# Fitting a minibinder to a TfoX domain protein

An arginine sits among methionines on a loop of the target, a TfoX N-terminal domain-containing protein from Pseudomonadota, placing a positive charge beside flexible, oily side chains. An 80-residue minibinder meets this site mainly through its fourth and fifth helices.

Target sequence: MPYDEKLAARIRALLSDVKDVSERKMMGGVCFMVQDRMCCSASGKGGMLVRVGPDAQRLASSEPHVTPMQMGARTMKDFVRVTAEGYRTDAALKKWIKRGLDFVAAMPSKPPARKRASAKAAPKRVPMAR

Starting binder: HITKKKALKVFDRLMKSPEFQKAAYEENLKKFEKLKKRLENGEISPEEFINELFELAFQVFIDAFGSFDNFEDEFEGLMN

Folding the sequences together gives this model.
């Protein structure tokens, strides 16, 4: 499914004065990295993903237009999925992006990523088994 | 139905994965060690441990690579 390109443009504009932002392709969507951590995305599976952390995710489950992010039967405890109605207004979108930025800013510092200017879509596969 | 022994074997396979070693660094490795100790101390079940391991690994890989297909399938391969 295609991602919401207008959402991606709105997120990009909101992040324009934030330092250390980069974009990664994900399957059908765009992942916005802040300080080399996933912050949010215009998801190819629909809606917007926002990294809010486990406490905020539990609280956000009572908000309209928000569900926990699932991968198969597993809940990704840092992340919520917000439907288009949940980010329709600029005020609503700004609220979600601020929550993602605040969570990333509170994370422990990590060594600078050795990413290069020619960053491409992430690998489709990540081999783990030998 | 997963045993503690099997769950620790899945953990070791993940830690030895070249892709994980490229993606991980000291701060996230501390989280994996804390999780391992919780399993060893009986604070969580082997099933709960595998679910938390999956979530930690996802966070490491999404931060390192931005996205990827088949993460769930590749992780399940460690359990075979």
């Amino acid at each position: 499914m295609p991602y919401d390109e207008k959402l991606a443009a709105r997120i990009r504009a909101l992040l324009s004065d934030v330092k250390d932002v980069s974009e990664r392709k994900m399957m059908g969507g765009v992942c916005f990295m802040v300080q080399d951590r996933m912050c949010c995305s215009a998801s190819g599976k629909g809606g917007m993903l926002v990294r809010v952390g486990p406490d905020a995710q539990r609280l956000a489950s009572s908000e309209p237009h928000v569900t926990p992010m699932q991968m198969g039967a597993r809940t990704m405890k840092d992340f919520v999925r917000v439907t288009a109605e949940g980010y329709r207004t600029d005020a609503a979108l700004k609220k979600w992006i601020k929550r993602g930025l605040d969570f990333v800013a509170a994370m422990p510092s990590k060594p600078p990523a050795r990413k290069r200017a020619s960053a491409k879509a992430a690998p489709k596969r990540v081999p783990m088994a030998r | 139905h997963i045993t503690k022994k099997k769950a620790l074997k899945v953990f070791d396979r993940l830690m030895k994965s070249p892709e994980f070693q490229k993606a991980a660094y000291e701060e996230n490795l501390k989280k994996f060690e804390k999780l391992k100790k919780r399993l060893e101390n009986g604070e969580i079940s082997p099933e709960e441990f595998i679910n938390e391991l999956f979530e930690l690994a996802f966070q490491v890989f999404i931060d390192a690579f931005g996205s990827f297909d088949n993460f769930e399938d590749e992780f399940e391969g460690l359990m075979n």

Every structure and binding effect described here is predicted by computation, not measured. Each step makes one or two replacements in the baseline, the best binder so far, and only a favorable step is carried forward.

## Step 1: A64Y

Binder Ala64, in helix 4, has no lasting contact with the target. What does the much larger side chain of A64Y do?

The replacement is computed to be neutral. Tyr64 rests against target Arg116 and hydrogen-bonds to it through its own backbone, but these contacts bring no evident gain.

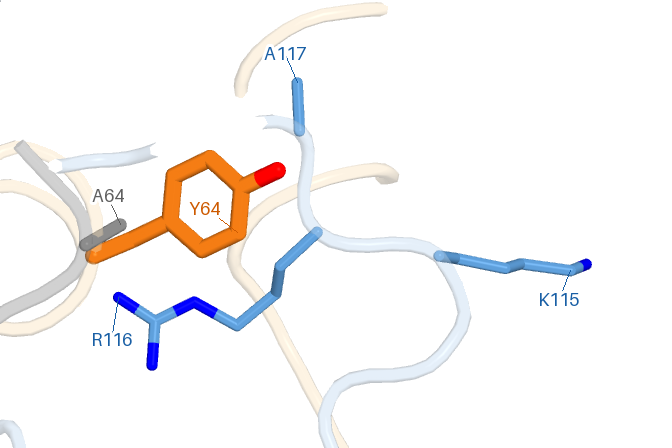
A64Y near target Lys115, Arg116 and Ala117, with the old side chain gray, the new one orange and target residues blue. Only one of the repeated predictions is pictured each time, with dashes for its possible hydrogen bonds; the discussion ignores those that don't recur across predictions.

## Step 2: E19D and F61L

Binder Glu19, in helix 2, lies against target Val126 and Pro127, while Phe61, in helix 4, meets target Val126 and Met128. What if E19D and F61L trim both?

Predicted binding is about unchanged. Asp19 keeps Val126, Leu61 only grazes Met128, and helix 5 loses some contact with the same stretch. This end of the target probably contributes little.

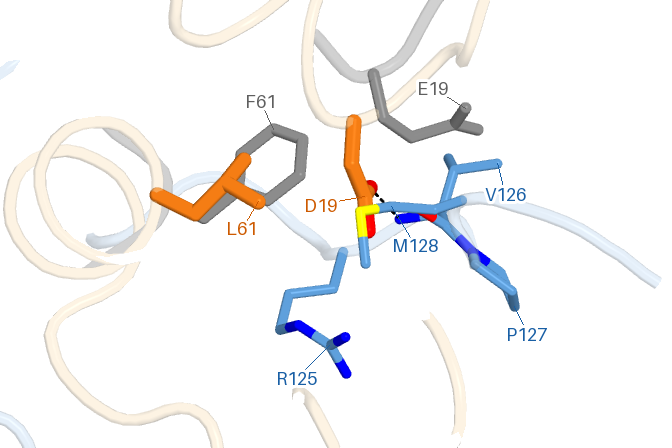
E19D and F61L beside target Arg125, Val126, Pro127 and Met128.

## Step 3: F54W and E55H

In binder helix 4, Phe54 nestles against target Met71, Arg74 and Met76, and Glu55 against target Met76 and Lys77. How do F54W and E55H fare?

The pair is computed to be unfavorable. Trp54 keeps the same partners, His55 only brushes the loop, and binder Glu76 loses its salt bridge to target Arg74. Either the bulkier ring or looser contact at position 55 could be responsible.

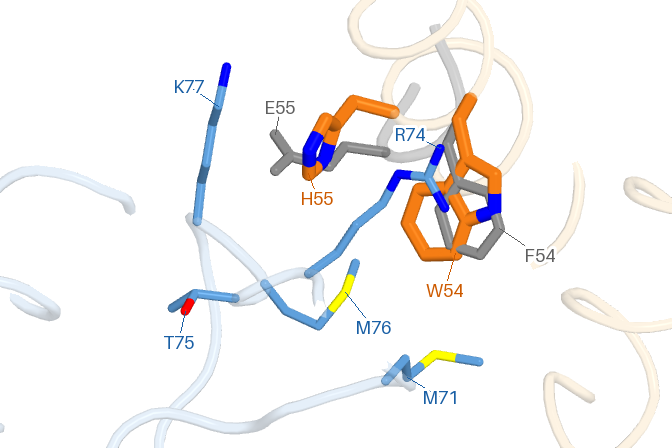
F54W and E55H with target Met71, Arg74, Met76 and Lys77.

## Step 4: Q59D and F75L

Binder Gln59, in helix 4, hydrogen-bonds to target Asp78, and Phe75, in helix 5, leans on target Met128. What follows from Q59D and F75L?

The computed effect is unfavorable, and the binder cannot be placed reliably. Repulsion between Asp59 and Asp78 is a plausible cause, though F75L may share the blame.

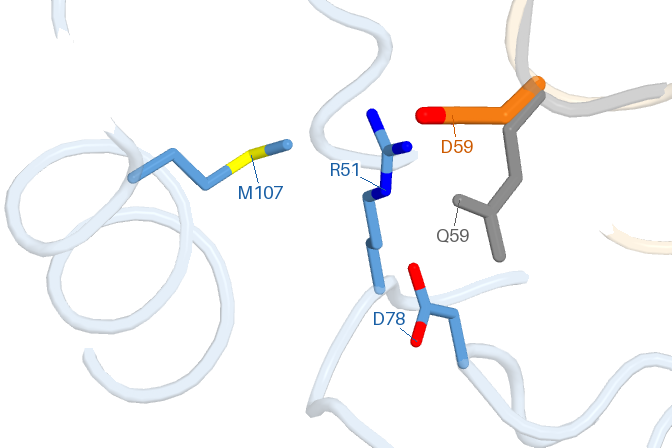
Q59D, with the variant laid onto the earlier pose, near target Arg51, Asp78 and Met107.

## Step 5: E72R and F75Y

Binder Glu72, in helix 5, skims the target loop from Met71 to Arg74, and Phe75 touches target Met128. What happens when E72R reverses a charge and F75Y adds a hydroxyl?

Together they are computed to be strongly unfavorable. No dependable arrangement emerges to show why. Arg72 might repel target Arg74, or the hydroxyl might suit its oily surroundings poorly.

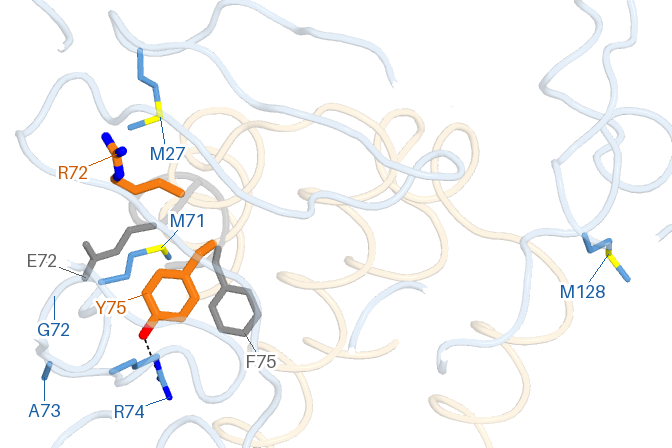
E72R and F75Y with target Met27, Met71, Arg74 and Met128.

## Step 6: F54I and D69A

Binder Phe54 covers target Met71, Arg74 and Met76, while Asp69, in the loop before helix 5, touches target Met27. What comes of F54I with D69A?

A large unfavorable change is computed, and the binder's position becomes uncertain. Branched isoleucine may be a poor substitute for a flat ring, but its effect cannot be separated from that of removing the aspartate.

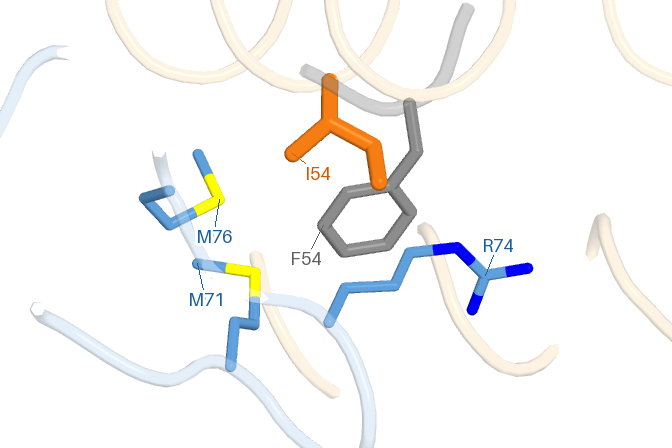
F54I beside target Met71, Arg74 and Met76.

## Step 7: F54Y

F54Y adds a hydroxyl to the binder ring that faces target Met71, Arg74 and Met76. Does it matter?

The effect is computed to be roughly neutral, so the baseline keeps phenylalanine. Tyr54 holds the same partners, suggesting that the ring does the work and the hydroxyl is merely accommodated.

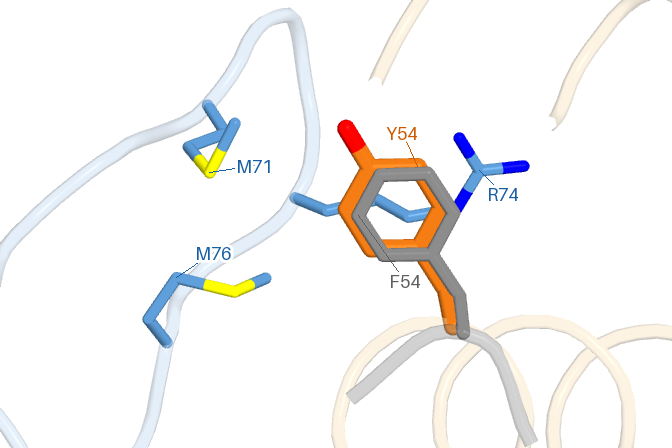
F54Y beside target Met71, Arg74 and Met76.

## Step 8: F54L

What if F54L exchanges the ring lying on target Met71, Arg74 and Met76 for a smaller, still hydrophobic side chain?

This replacement is computed to be unfavorable. Leu54 reaches only Arg74, and the binder shifts, gaining contact with target Met69 but shedding some near the target's C-terminus. Leucine seems to lack the broad face that lets a ring lie against methionine sulfurs and arginine together.

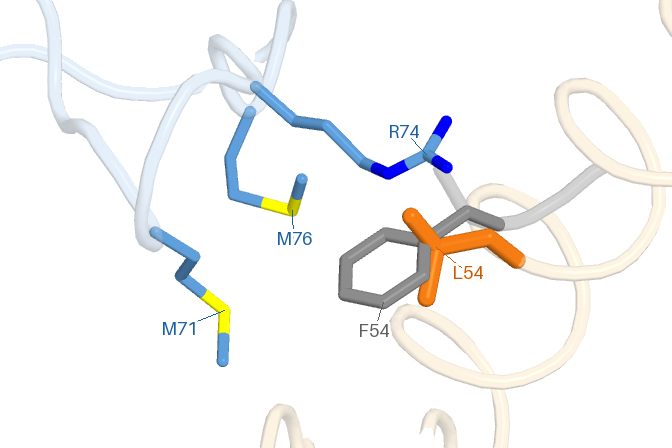
F54L beside target Met71, Arg74 and Met76.

## Step 9: I62P and S67D

Binder Ile62, in helix 4, contacts target Met38. In the following loop, binder Ser67 touches target Met26 and hydrogen-bonds to the backbone of target Lys25. How does the complex respond to I62P and S67D?

The computed response is unfavorable. The binder docks differently, with Pro62 on target Phe79 and Asp67 just reaching target Arg24. Proline may distort the helix, and losing the serine's hydrogen bond may also cost something.

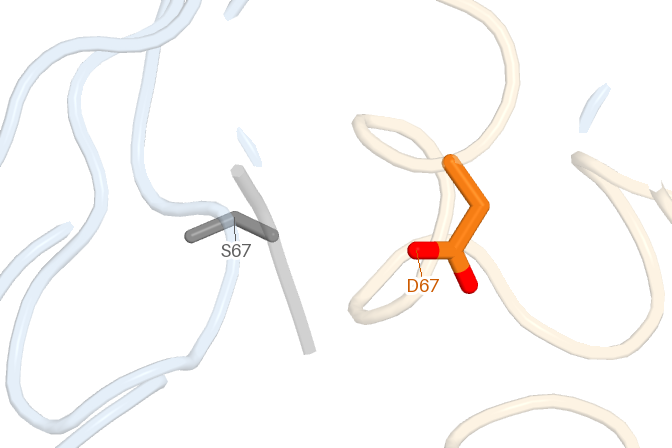
S67D, with the old binder laid onto the new pose and no target residue close enough to draw.

## Step 10: A64G

Binder Ala64 has no consistent partner on the target. What does A64G do by removing its methyl group?

The replacement is computed to be favorable and enters the baseline. The backbone of Gly64 now hydrogen-bonds to target Arg24, on a strand. Glycine allows backbone angles that are difficult for alanine or tyrosine, which may let the end of helix 4 turn toward that arginine.

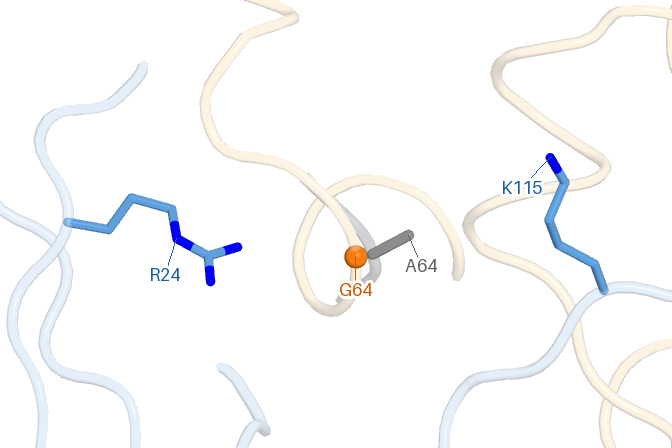
A64G near target Arg24 and Lys115.

## Step 11: E27K and E72N

In the new baseline, binder Glu27, in helix 3, grazes target Ser109. Binder Glu72 lies on target Met71 and hydrogen-bonds to the backbone of target Gly72. What do E27K and E72N bring?

They are computed to be unfavorable. Lys27 and Asn72 make only glancing contacts. The binder also moves, parting its Tyr25 from target Arg37 and its Phe71 from target Met71. Asparagine may be too short to hold the loop, although the charge reversal at position 27 could contribute.

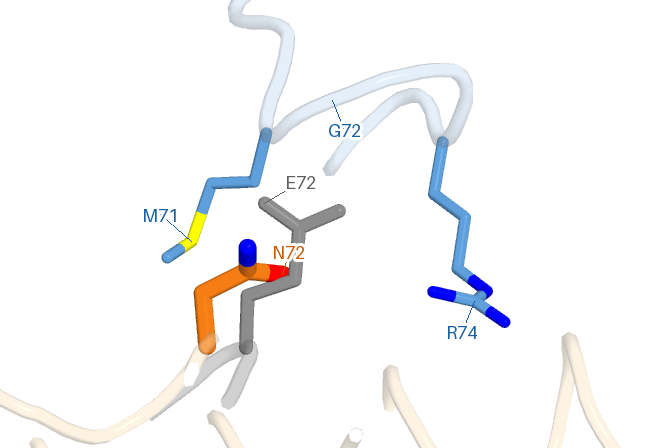
E72N with target Met71, Gly72 and Arg74.

## Step 12: F54Q

F54Q puts a polar amide where the binder's ring meets target Met71, Arg74 and Met76. How does that exchange turn out?

It is computed to be highly unfavorable. Gln54 hydrogen-bonds to Arg74 and still touches Met76, but loses Met71. The new bond apparently cannot repay the loss of nonpolar surface between the methionines.

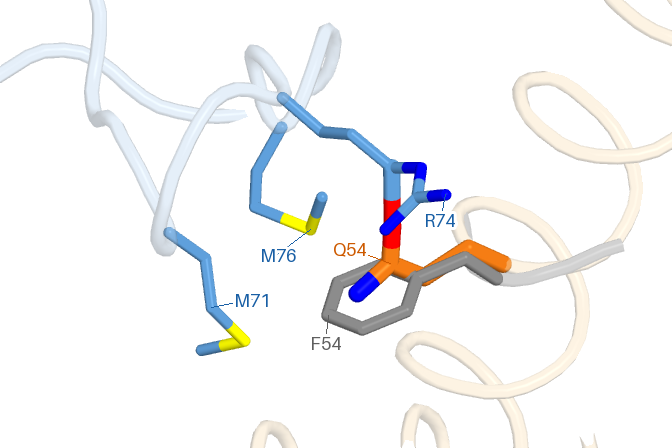
F54Q beside target Met71, Arg74 and Met76.

## Step 13: I50V and F54L

Binder Ile50 brushes target Arg74, one helical turn from where Phe54 meets target Met71, Arg74 and Met76. What if I50V and F54L shrink both?

The computed result is strongly unfavorable. Val50 has no lasting contact, while Leu54 retains the ring's partners in a shifted complex. Binder Tyr25 loses its hydrogen bond to target Arg37, and new contacts with target Lys45 and Ala117 do not compensate. Leucine alone is unfavorable in step 8, so it probably explains part of the loss.

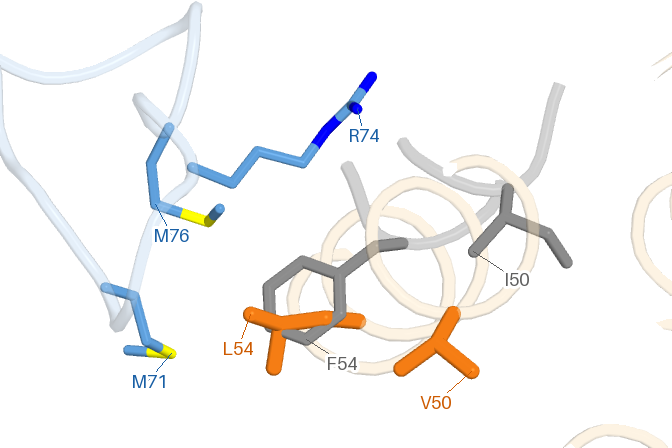
F54L and I50V with target Met71, Arg74 and Met76.

## Step 14: N51F and F54Y

Binder Asn51, in helix 4, hydrogen-bonds to target Arg74, which binder Phe54 touches along with target Met71 and Met76. What is the effect of N51F with F54Y?

This combination is computed to be very unfavorable. Phe51 lies against Arg74 without the hydrogen bond, Tyr54 loses that arginine, and the binder slides. Since tyrosine alone is neutral in the earlier baseline, suspicion falls on N51F or on crowding between the rings.

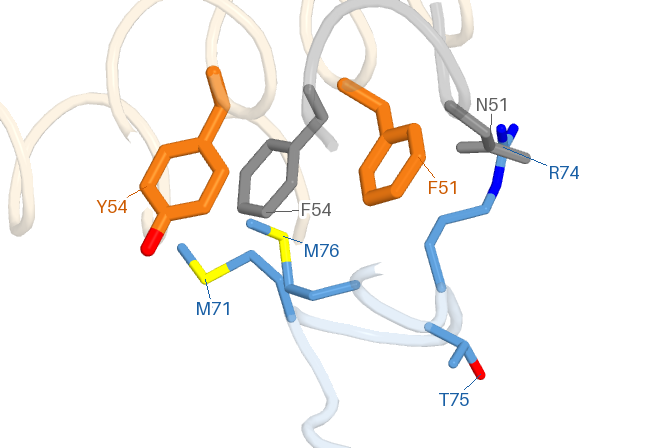
F54Y and N51F with target Met71, Arg74, Thr75 and Met76.

## Step 15: F58I

Binder Phe58, in helix 4, sits among target Met27, Met69, Met71, Met76 and Phe79. How does this hydrophobic pocket receive F58I?

The replacement is computed to be strongly unfavorable, leaving no trustworthy model of the complex. Isoleucine is oily too, but probably lacks the reach and flat shape needed to fill the pocket.

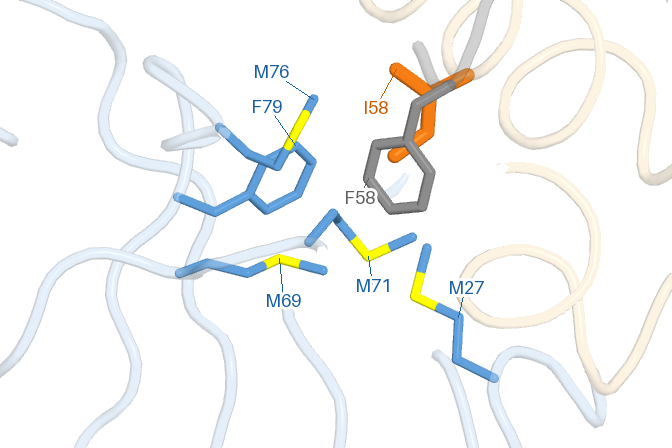
F58I among target Met27, Met69, Met71, Met76 and Phe79.

## Step 16: F58Y

F58Y keeps the binder's ring among those same target methionines and Phe79, and adds a hydroxyl. What results?

Here too the computed effect is strongly unfavorable, and the binding geometry is unresolved. A hydroxyl buried in this pocket may lack both room and a hydrogen-bond partner, whereas position 54 seems able to accommodate one.

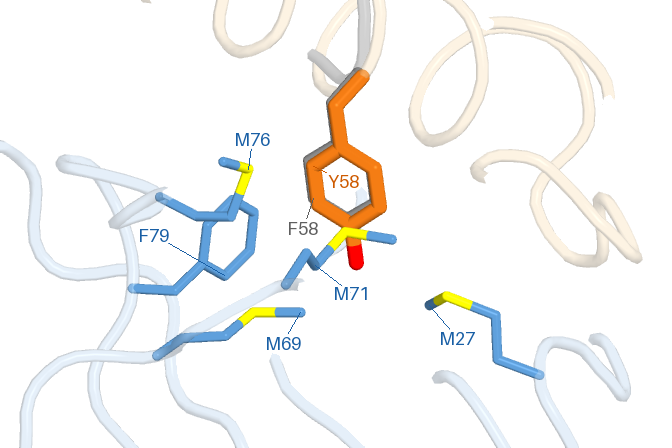
F58Y, with the variant laid onto the earlier pose, among target Met27, Met69, Met71, Met76 and Phe79.

## Step 17: F54M

What happens when F54M offers target Met71, Arg74 and Met76 a flexible, sulfur-containing chain in place of the ring they touch?

Methionine is computed to be unfavorable. Binder Met54 keeps all those partners, so the contacts do not explain the result. A rigid aromatic face may simply fit better than a chain that must give up motion.

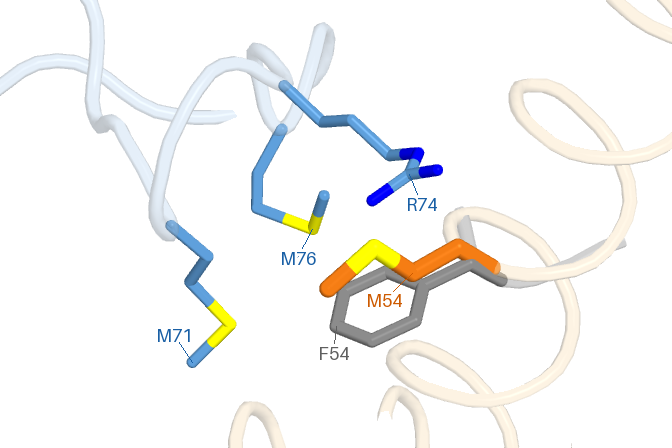
F54M beside target Met71, Arg74 and Met76.

## Step 18: E55N and Q59N

Binder Glu55 rests against target Lys77, and binder Gln59 hydrogen-bonds to target Asp78. What do the shorter side chains of E55N and Q59N do?

The pair is computed to be strongly favorable and joins the baseline. Asn55 hydrogen-bonds to the backbone of target Thr75 and Lys77 and touches target Met76, while Asn59 keeps the bond to Asp78. Binder Glu52 gains a salt bridge with Lys77, although binder Phe58 loses target Met69. Short amides may hold the loop more closely against helix 4, but neither replacement can be credited alone.

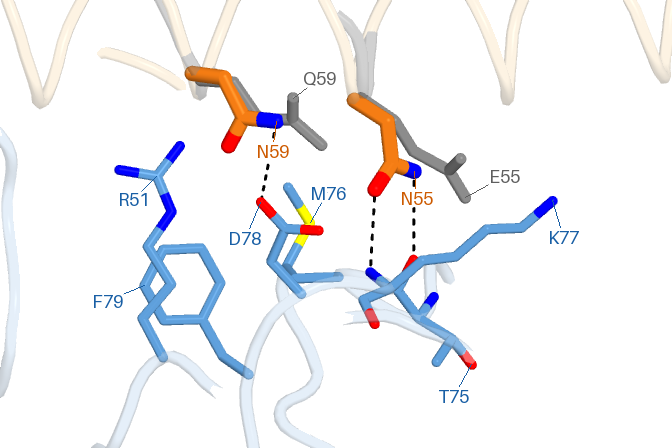
E55N and Q59N with target Arg51 and the stretch from Thr75 to Phe79.

## The resulting binder

The best design carries A64G, E55N and Q59N. Its predicted binding is far better than that of the starting binder, and its interface is modelled with confidence.

Final binder: HITKKKALKVFDRLMKSPEFQKAAYEENLKKFEKLKKRLENGEISPEEFINELFNLAFNVFIDGFGSFDNFEDEFEGLMN

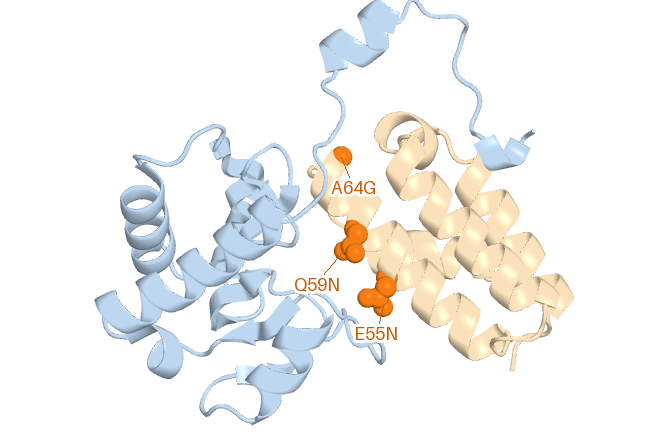
The whole final complex, with the target pale blue, the binder pale orange and side chains that differ from the start as orange spheres.

## What this target wants from a binder

The predictions favor a helix 4 that presents aromatic rings to the target's methionines. Binder position 58 prefers phenylalanine and tolerates neither isoleucine nor tyrosine. Position 54 accepts phenylalanine or tyrosine, does worse with leucine or methionine, and does far worse with glutamine.

Around these rings, the favored binder has short polar side chains: Asn51 for target Arg74, Asn55 for the loop backbone and Asn59 for target Asp78, with the last two supported only as a pair. Glycine suits position 64. Binder Glu52, Asp63 and Glu76 form modelled salt bridges with the site's basic residues, though no step tests them.

Replacements that lose in pairs call for caution, notably aspartate at 59, proline at 62, phenylalanine at 51 and arginine or asparagine at 72. The clearest advice from the predictions is to avoid giving up either central ring, and to pair those rings with hydrogen bonds to the neighboring target loop.